# Reading side-chain swaps at a nanobody interface

The target, ribonuclease P protein component from a Patescibacteria bacterium: MLKKINIIRLKKEFEEIRTRGEIHQSPIFGLVTLDIRSEGESRFGFVISKKISKKAVVRNKIRRLLAESVRVNLKNIKKGYLVLFLVKKEIIGMKFGEVETEVKRMFERMGIKKQEKRLGVEG

The starting binder, a nanobody: QVQLVESGGGSVQAGGSLRLSCAASGYTSNIHEIAWFRQAPGKGDERVAVIFIDYDIMNYADSVKGRFTISQDNAKNTVYLQMNSLKPEDTALYYCASSSFTRSGEEKINWGQGTQVTVSS

Computed backbone of the complex, before any changes:
């Protein structure tokens, strides 16, 4: 379960990410990311349209899969980001392992994942 | 399978406005986003705007922020680009695109043919 500090909760945060965020694609979700240039914890939102499924239990299960994928990788994620997941219908029926793999791939491609310590090499 | 057709291009004086349309047909249920690109003579492609269809979330290139607005009419499977305060530098072939993914996760782009926009000083 994601902690309160790691959840997007404020209307201003949603509006900022909607208007200033960068959009990135995966087969099962879109990501909108915004570097808010702060030392604060990164915050995550999970949006599942009723067009994806009319069943609230299905939408809530998807939300929990994504939130757990973020939670188990949280130590490896840079601080100071807002990240919004926009779910695509292709996620329906996927298992946790498949979802987590795609979340990790996308975080690495977008540069949100913390780098390992470098041994004196400028990059 | 997905067909994108642009319209609304033309000539306008600097400071003027144009509204472009991108009409989608075919297997449109798999369209999750539509983007507008432009290509000026002798330059590479620039993505000027993108919309996530189901979420009505939009993003813009810095070069057009505050002047261009992307919007949609879901009933018509159509996305619009309202272009205000046009500059000669906005002269380009404007085209829309959507993406799909293969089973292996490779992104494939569906391109429209484009509509010319010419802005004279």
């Amino acid at each position: 379960m994601l902690k309160k500090i790691n959840i997007i909760r404020l209307k201003k945060e949603f509006e900022e990410i909607r208007t200033r965020g960068e959009i990135h694609q995966s087969p099962i979700f879109g990501l909108v990311t915004l570097d808010i240039r702060s030392e604060g914890e990164s915050r995550f939102g999970f949006v599942i349209s009723k067009k994806i499924s009319k069943k609230a239990v299905v939408r809530n299960k998807i939300r929990r899969l994504l939130a757990e994928s973020v939670r188990v990788n949280l130590k490896n994620i840079k601080k100071g980001y807002l990240v919004l997941f926009l779910v695509k219908k292709e996620i329906i029926g996927m298992k946790f392992g498949e979802v987590e793999t795609e979340v990790k791939r996308m975080f690495e491609r977008m540069g949100i994942k913390k780098q390992e310590k470098r041994l004196g090499v400028e990059g | 399978q997905v067909q994108l057709v642009e319209s609304g291009g033309g000539s306008v004086q600097a400071g003027g406005s144009l509204r472009l349309s991108c009409a989608a047909s075919g297997y449109t249920s798999n369209i999750h986003e539509i983007a507008w690109f432009r290509q000026a003579p002798g330059k590479g492609d620039e993505r000027v705007a993108v919309i996530f269809i189901d979420y009505d979330i939009m993003n813009y290139a810095d070069s057009v922020k505050g002047r261009f607005t992307i919007s949609q009419d879901n009933a018509k499977n159509t996305v619009y680009l309202q272009m205000n305060s046009l500059k000669p530098e906005d002269t380009a072939l404007y085209y829309c695109a959507s993406s799909s993914f293969t089973r292996s996760g490779e992104e494939k782009i569906n391109w429209g043919q484009g509509t010319q926009v010419t802005v004279s000083s």

The target site spanned strand residues including Ile23, Gln25, Val47 and Leu86, flanked by loops and by helix residues such as Arg18 and Lys51. Numbering is sequential along each chain, without an antibody scheme. All structures and effects here were computed, and real binding may differ. Each candidate was compared with the incumbent, the best design up to that point.

## Glutamate 33 to leucine

In the binder's CDR1 loop, Glu33 hydrogen-bonded to the target's Gln25 and lay against it. Predicted binding improved with leucine, which was kept. Leu33 retained the packing without the hydrogen bond, perhaps sparing the cost of partly burying a charge.

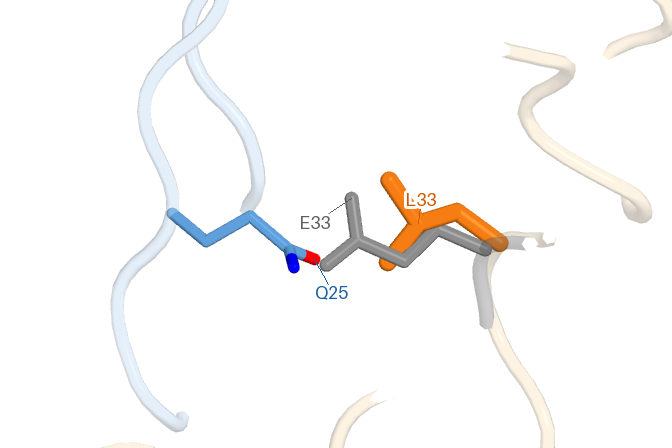
Glutamate 33 to leucine beside Gln25, with the old side chain gray, the new one orange and target residues blue. These views use one predicted model apiece and draw its polar contacts as dashes; the discussion ignores those that don't recur across predictions.

## Phenylalanine 101 to lysine

Phe101, in CDR3, rested on the target's Gln25, Ser26 and Pro27. The predicted effect was strongly negative. The candidate could not be placed reliably on the target, suggesting that a flexible, charged chain could not replace the ring's broad surface.

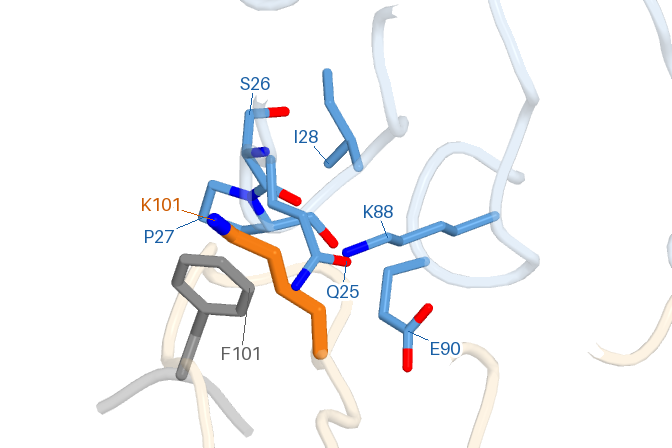
Phenylalanine 101 to lysine near Gln25, Ser26 and Pro27, with the candidate overlaid on the incumbent's pose.

## Serine 29 to asparagine

Ser29 of CDR1 only grazed the target's Lys89. Predicted binding was essentially unchanged. Asn29 hydrogen-bonded to Lys89 through its backbone, which needs no particular side chain.

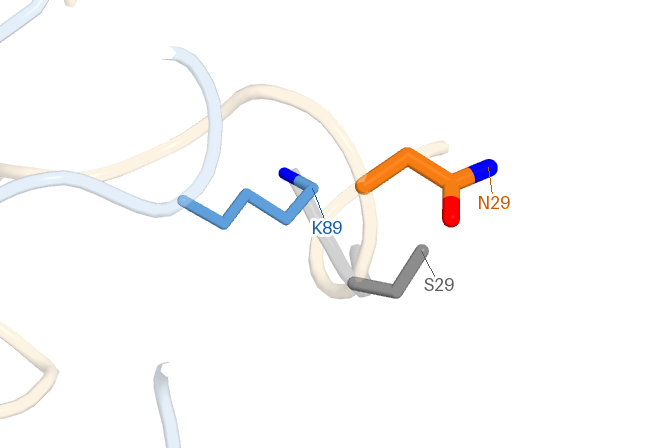
Serine 29 to asparagine beside Lys89.

## Aspartate 54 to glutamate

Asp54, in CDR2, formed a salt bridge with the target's Lys51. The swap had a neutral predicted effect. The longer glutamate merely brushed Ser49 and Lys51, so the bridge may have contributed little.

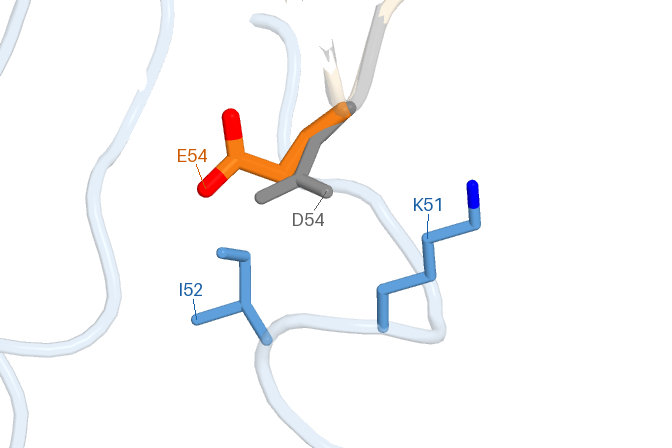
Aspartate 54 to glutamate near Lys51 and Ile52.

## Serine 29 to arginine

This candidate put a long, positive side chain in place of Ser29, which had scarcely reached the target's Lys89. Predicted binding stayed about level. Arg29 made the same backbone hydrogen bond as asparagine, with no apparent penalty for its charge.

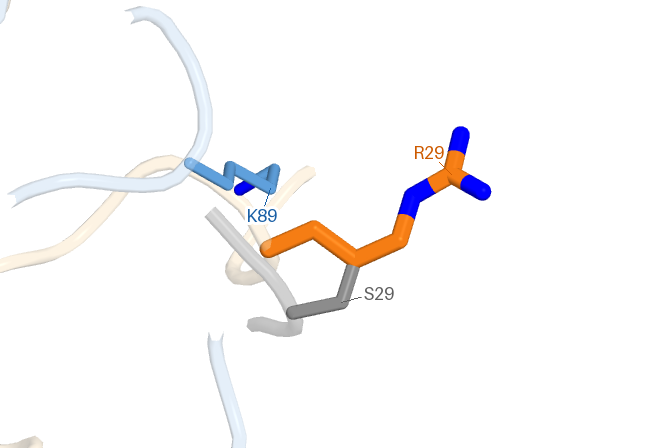
Serine 29 to arginine beside Lys89.

## Serine 29 to alanine

Alanine removed the hydroxyl of Ser29, at the fringe of the target's Lys89. There was no appreciable change in predicted binding. The backbone bond appeared again, and such different residues faring alike suggested that this side chain mattered little.

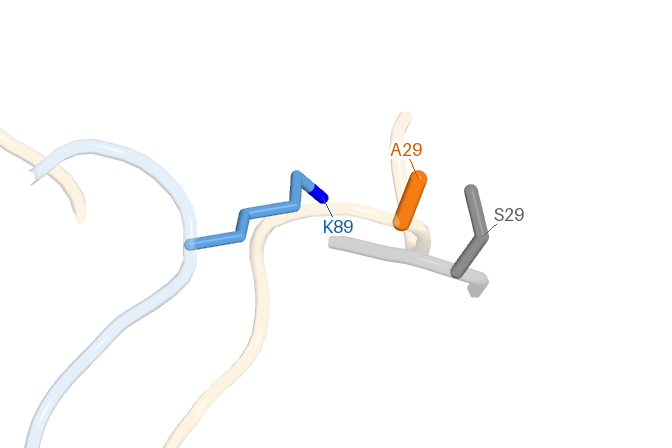
Serine 29 to alanine beside Lys89.

## Leucine 33 to alanine

Leu33 lay against the target's Gln25. Shortening it reduced predicted binding. Ala33 hardly reached Gln25, and the binder's Asn30 lost its hydrogen bond to Lys89, although Phe52 and Asn59 gained contacts with target Val32 and Thr19, respectively. Position 33 probably needed enough bulk to cover the glutamine.

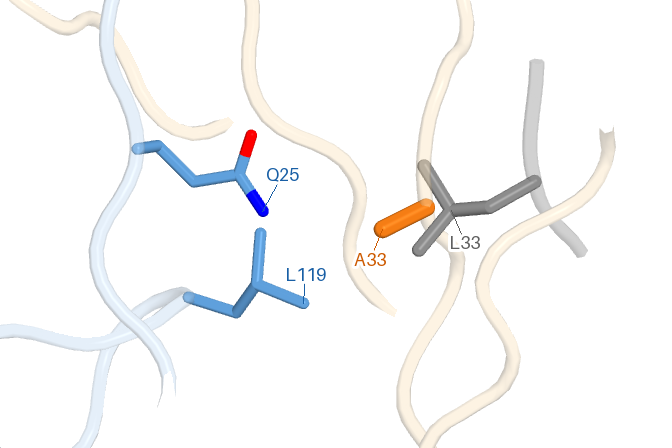
Leucine 33 to alanine, with Gln25 and Leu119.

## Phenylalanine 52 to valine

In the incumbent, Phe52 of CDR2 leaned on the target's Leu86. The predicted effect was positive, and this candidate became the incumbent. Val52 touched both Ile23 and Leu86, so a compact, branched group seemed to fit this hydrophobic strand surface better than a ring.

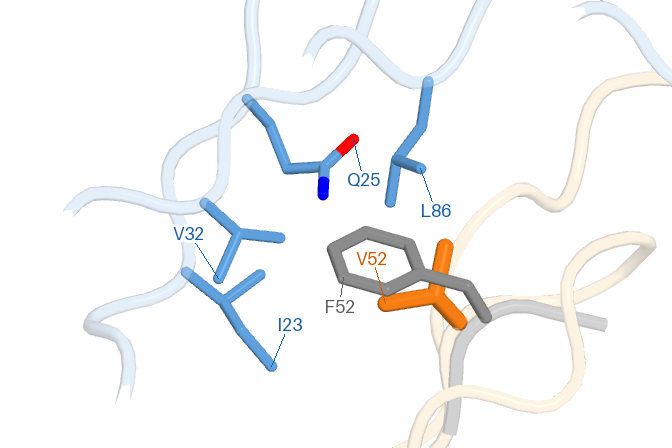
Phenylalanine 52 to valine near Ile23, Gln25, Val32 and Leu86.

## Isoleucine 57 to alanine and serine 100 to histidine

Ile57, in CDR2, packed against the target's Arg18 and Leu86, while Ser100, in CDR3, had no lasting contact. Together the swaps improved predicted binding, and both were carried forward.

Ala57 only skimmed the target, and His100 made no consistent contact. However, the binder's Met58 gained a backbone-to-backbone hydrogen bond with Arg18, and Asn59 bonded to the backbone of Arg20. In CDR1, Ser29 and His32 lost hydrogen bonds to Lys89 and Glu90. A smaller residue may have let CDR2 settle closer, but neither swap was tested alone.

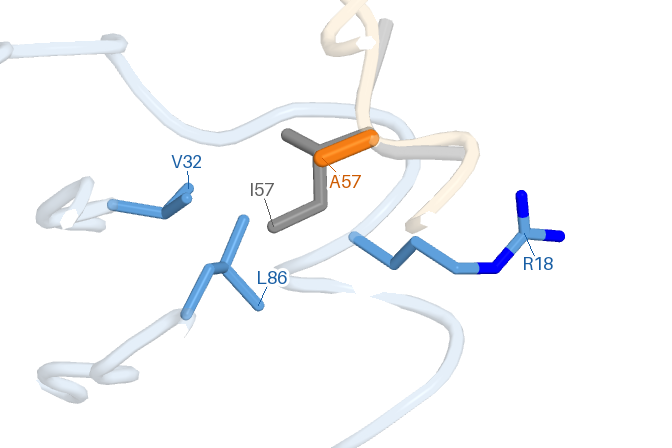
Isoleucine 57 to alanine near Arg18, Val32 and Leu86, with the previous binder overlaid on the new pose.

## Phenylalanine 101 to glutamate

An acidic side chain replaced the ring that covered the target's Gln25, Ser26 and Pro27. Predicted binding was greatly reduced. As with lysine, no dependable pose emerged. Since both charges fared poorly, losing the nonpolar ring was the likely common cause.

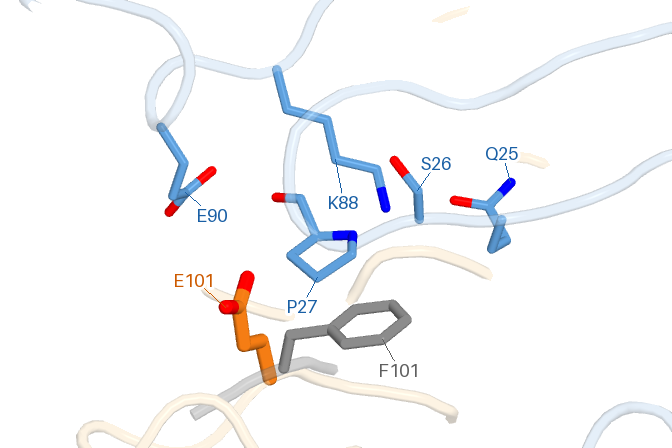
Phenylalanine 101 to glutamate near Gln25, Ser26 and Pro27, with the candidate overlaid on the incumbent's pose.

## Tyrosine 55 to tryptophan

Tyr55, in CDR2, nestled against the target's Val47, Ser49, Leu86 and Val87 and hydrogen-bonded to the backbones of Ser49 and Val87. The swap had a large negative predicted effect. Trp55 kept only the packing on Val47 and Leu86, and the binder's Asp54 stopped packing against Lys51. The larger ring apparently could not reproduce tyrosine's polar contacts.

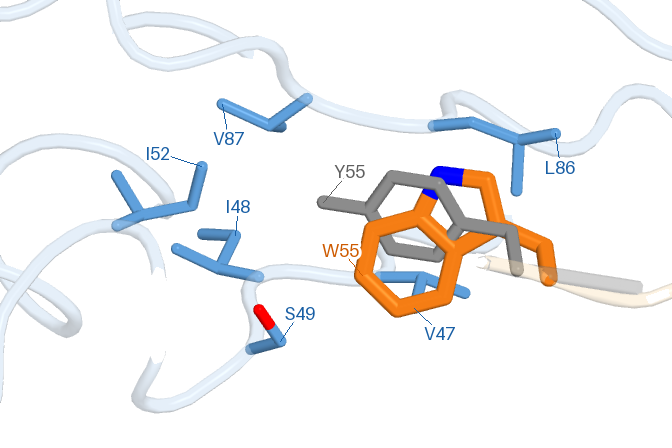
Tyrosine 55 to tryptophan among Val47, Ser49, Leu86 and Val87.

## Alanine 57 to tryptophan

Ala57 lightly touched the target's Arg18, Ile23, Val32 and Leu86. With tryptophan, predicted binding was reduced. Trp57 packed widely, against Ile17, Arg18, Val32, Leu84 and Leu86. The CDR1 bonds to Lys89 and Glu90 returned, and Tyr55 bonded to the Val47 backbone.

Yet the binder's Met58 and Asn59 lost their bonds to the Arg18 and Arg20 backbones, and Asp54 lost its salt bridge. Bulk at 57 plausibly held this stretch of CDR2 away from the target.

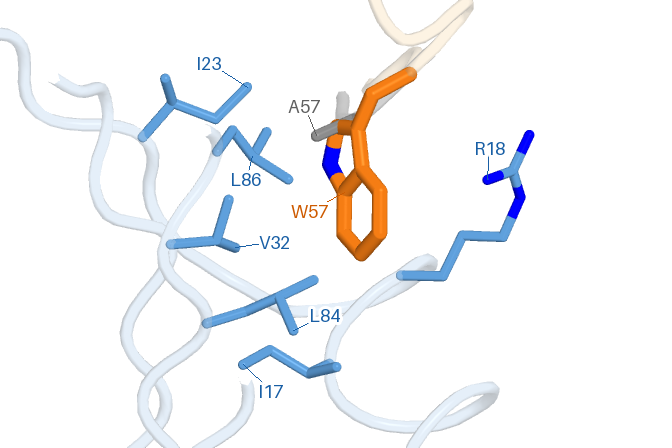
Alanine 57 to tryptophan among Ile17, Arg18, Val32, Leu84 and Leu86.

## Tyrosine 55 to phenylalanine

This swap removed just the hydroxyl from Tyr55, which bonded to the target backbone at Ser49 and Val87. Predicted binding fell sharply. Like tryptophan, Phe55 still met Val47 and Leu86 but lost the hydrogen bonds, and Asp54 again lost its packing on Lys51. The hydroxyl therefore appeared to anchor the loop.

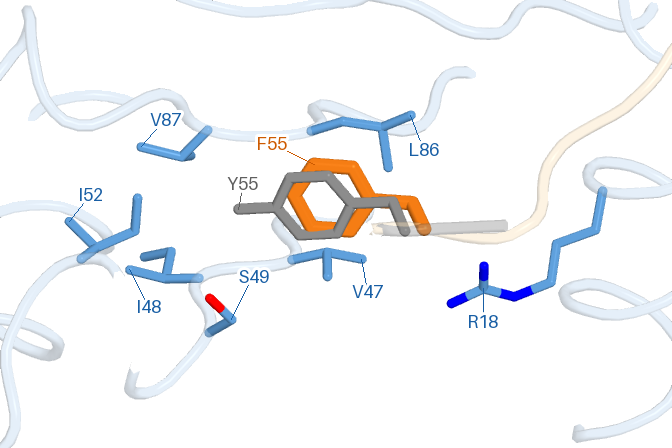
Tyrosine 55 to phenylalanine among Val47, Ser49, Leu86 and Val87.

## Histidine 32 to arginine and leucine 33 to asparagine

In CDR1, His32 rested on the target's Lys88, and Leu33 on Gln25. The combined predicted effect was heavily negative. Arg32 formed a salt bridge with Glu90 but sat near the like charge of Lys89, while Asn33 still lay against Gln25. Gains by the binder's Tyr55 and Asn59 did not compensate. Repulsion, lost hydrophobic character or both could have been responsible.

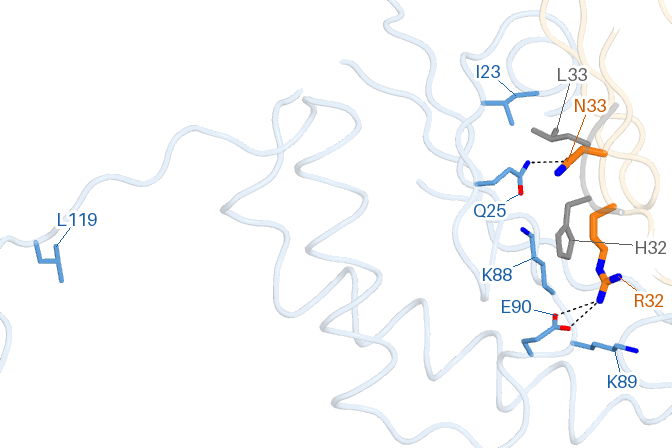
Histidine 32 to arginine and leucine 33 to asparagine near Gln25, Lys88, Lys89 and Glu90.

## Histidine 32 to phenylalanine

Here His32, lying against the target's Lys88, changed alone. Improved predicted binding made this candidate the incumbent. Phe32 spread across Gln25, Gly30 and Lys88, and the binder's Ser99 gained a hydrogen bond to Gln25. An uncharged ring probably suited the exposed glycine and the hydrocarbon part of the lysine.

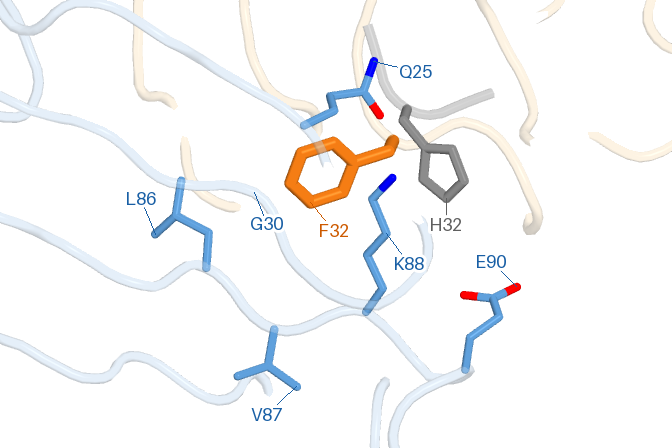
Histidine 32 to phenylalanine near Gln25, Gly30 and Lys88.

## Asparagine 59 to serine and serine 99 to arginine

Asn59, in CDR2, hydrogen-bonded to the target backbone at Arg20 and Gly21, and Ser99, in CDR3, bonded to Gln25. The pair reduced predicted binding. Ser59 kept the Gly21 bond and touched Ile23 but lost Arg20, while Arg99 only brushed Gln25. Either lost bond might have explained the decline.

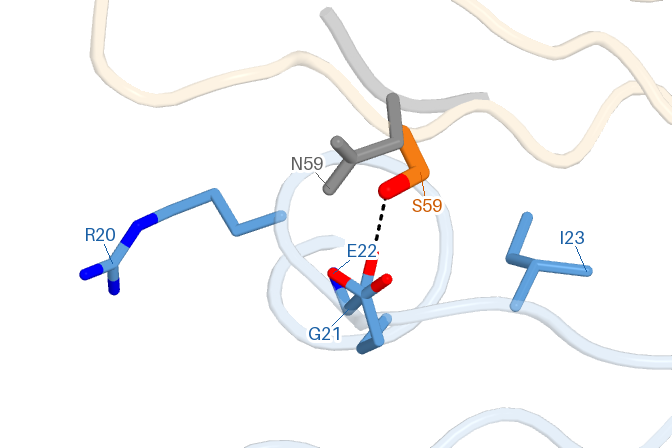
Asparagine 59 to serine near Arg20, Gly21, Glu22 and Ile23.

## The resulting design

The best design overall carried Phe32, Leu33, Val52, Ala57 and His100. Its predicted binding was greatly improved over the start, and its interface was modelled with confidence.

Its sequence: QVQLVESGGGSVQAGGSLRLSCAASGYTSNIFLIAWFRQAPGKGDERVAVIVIDYDAMNYADSVKGRFTISQDNAKNTVYLQMNSLKPEDTALYYCASSHFTRSGEEKINWGQGTQVTVSS

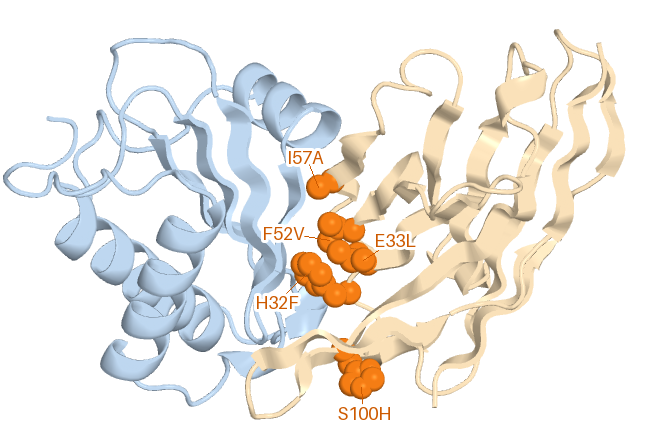
The final complex, with the target pale blue, the binder pale orange and side chains that differ from the start as orange spheres.

## What this target wants from a binder

The predictions favored two aromatic anchors: binder Tyr55, with its hydroxyl reaching the target backbone at Ser49 and Val87, and Phe101, over Gln25, Ser26 and Pro27. Around them, they favored nonpolar side chains of suitable size: phenylalanine at 32 against Gly30 and Lys88, leucine at 33 on Gln25, and valine at 52 on Ile23 and Leu86.

Less certainly, since the evidence came partly from paired swaps, they favored a small residue at 57, leaving Met58 and Asn59 free to bond to the target backbone, and serine at 99 to bond to Gln25. Position 29 tolerated varied side chains, and 54 accepted either acid.

The predictions argued against charge at 101, rings lacking the hydroxyl at 55, tryptophan at 57, alanine at 33, and Arg32 combined with Asn33.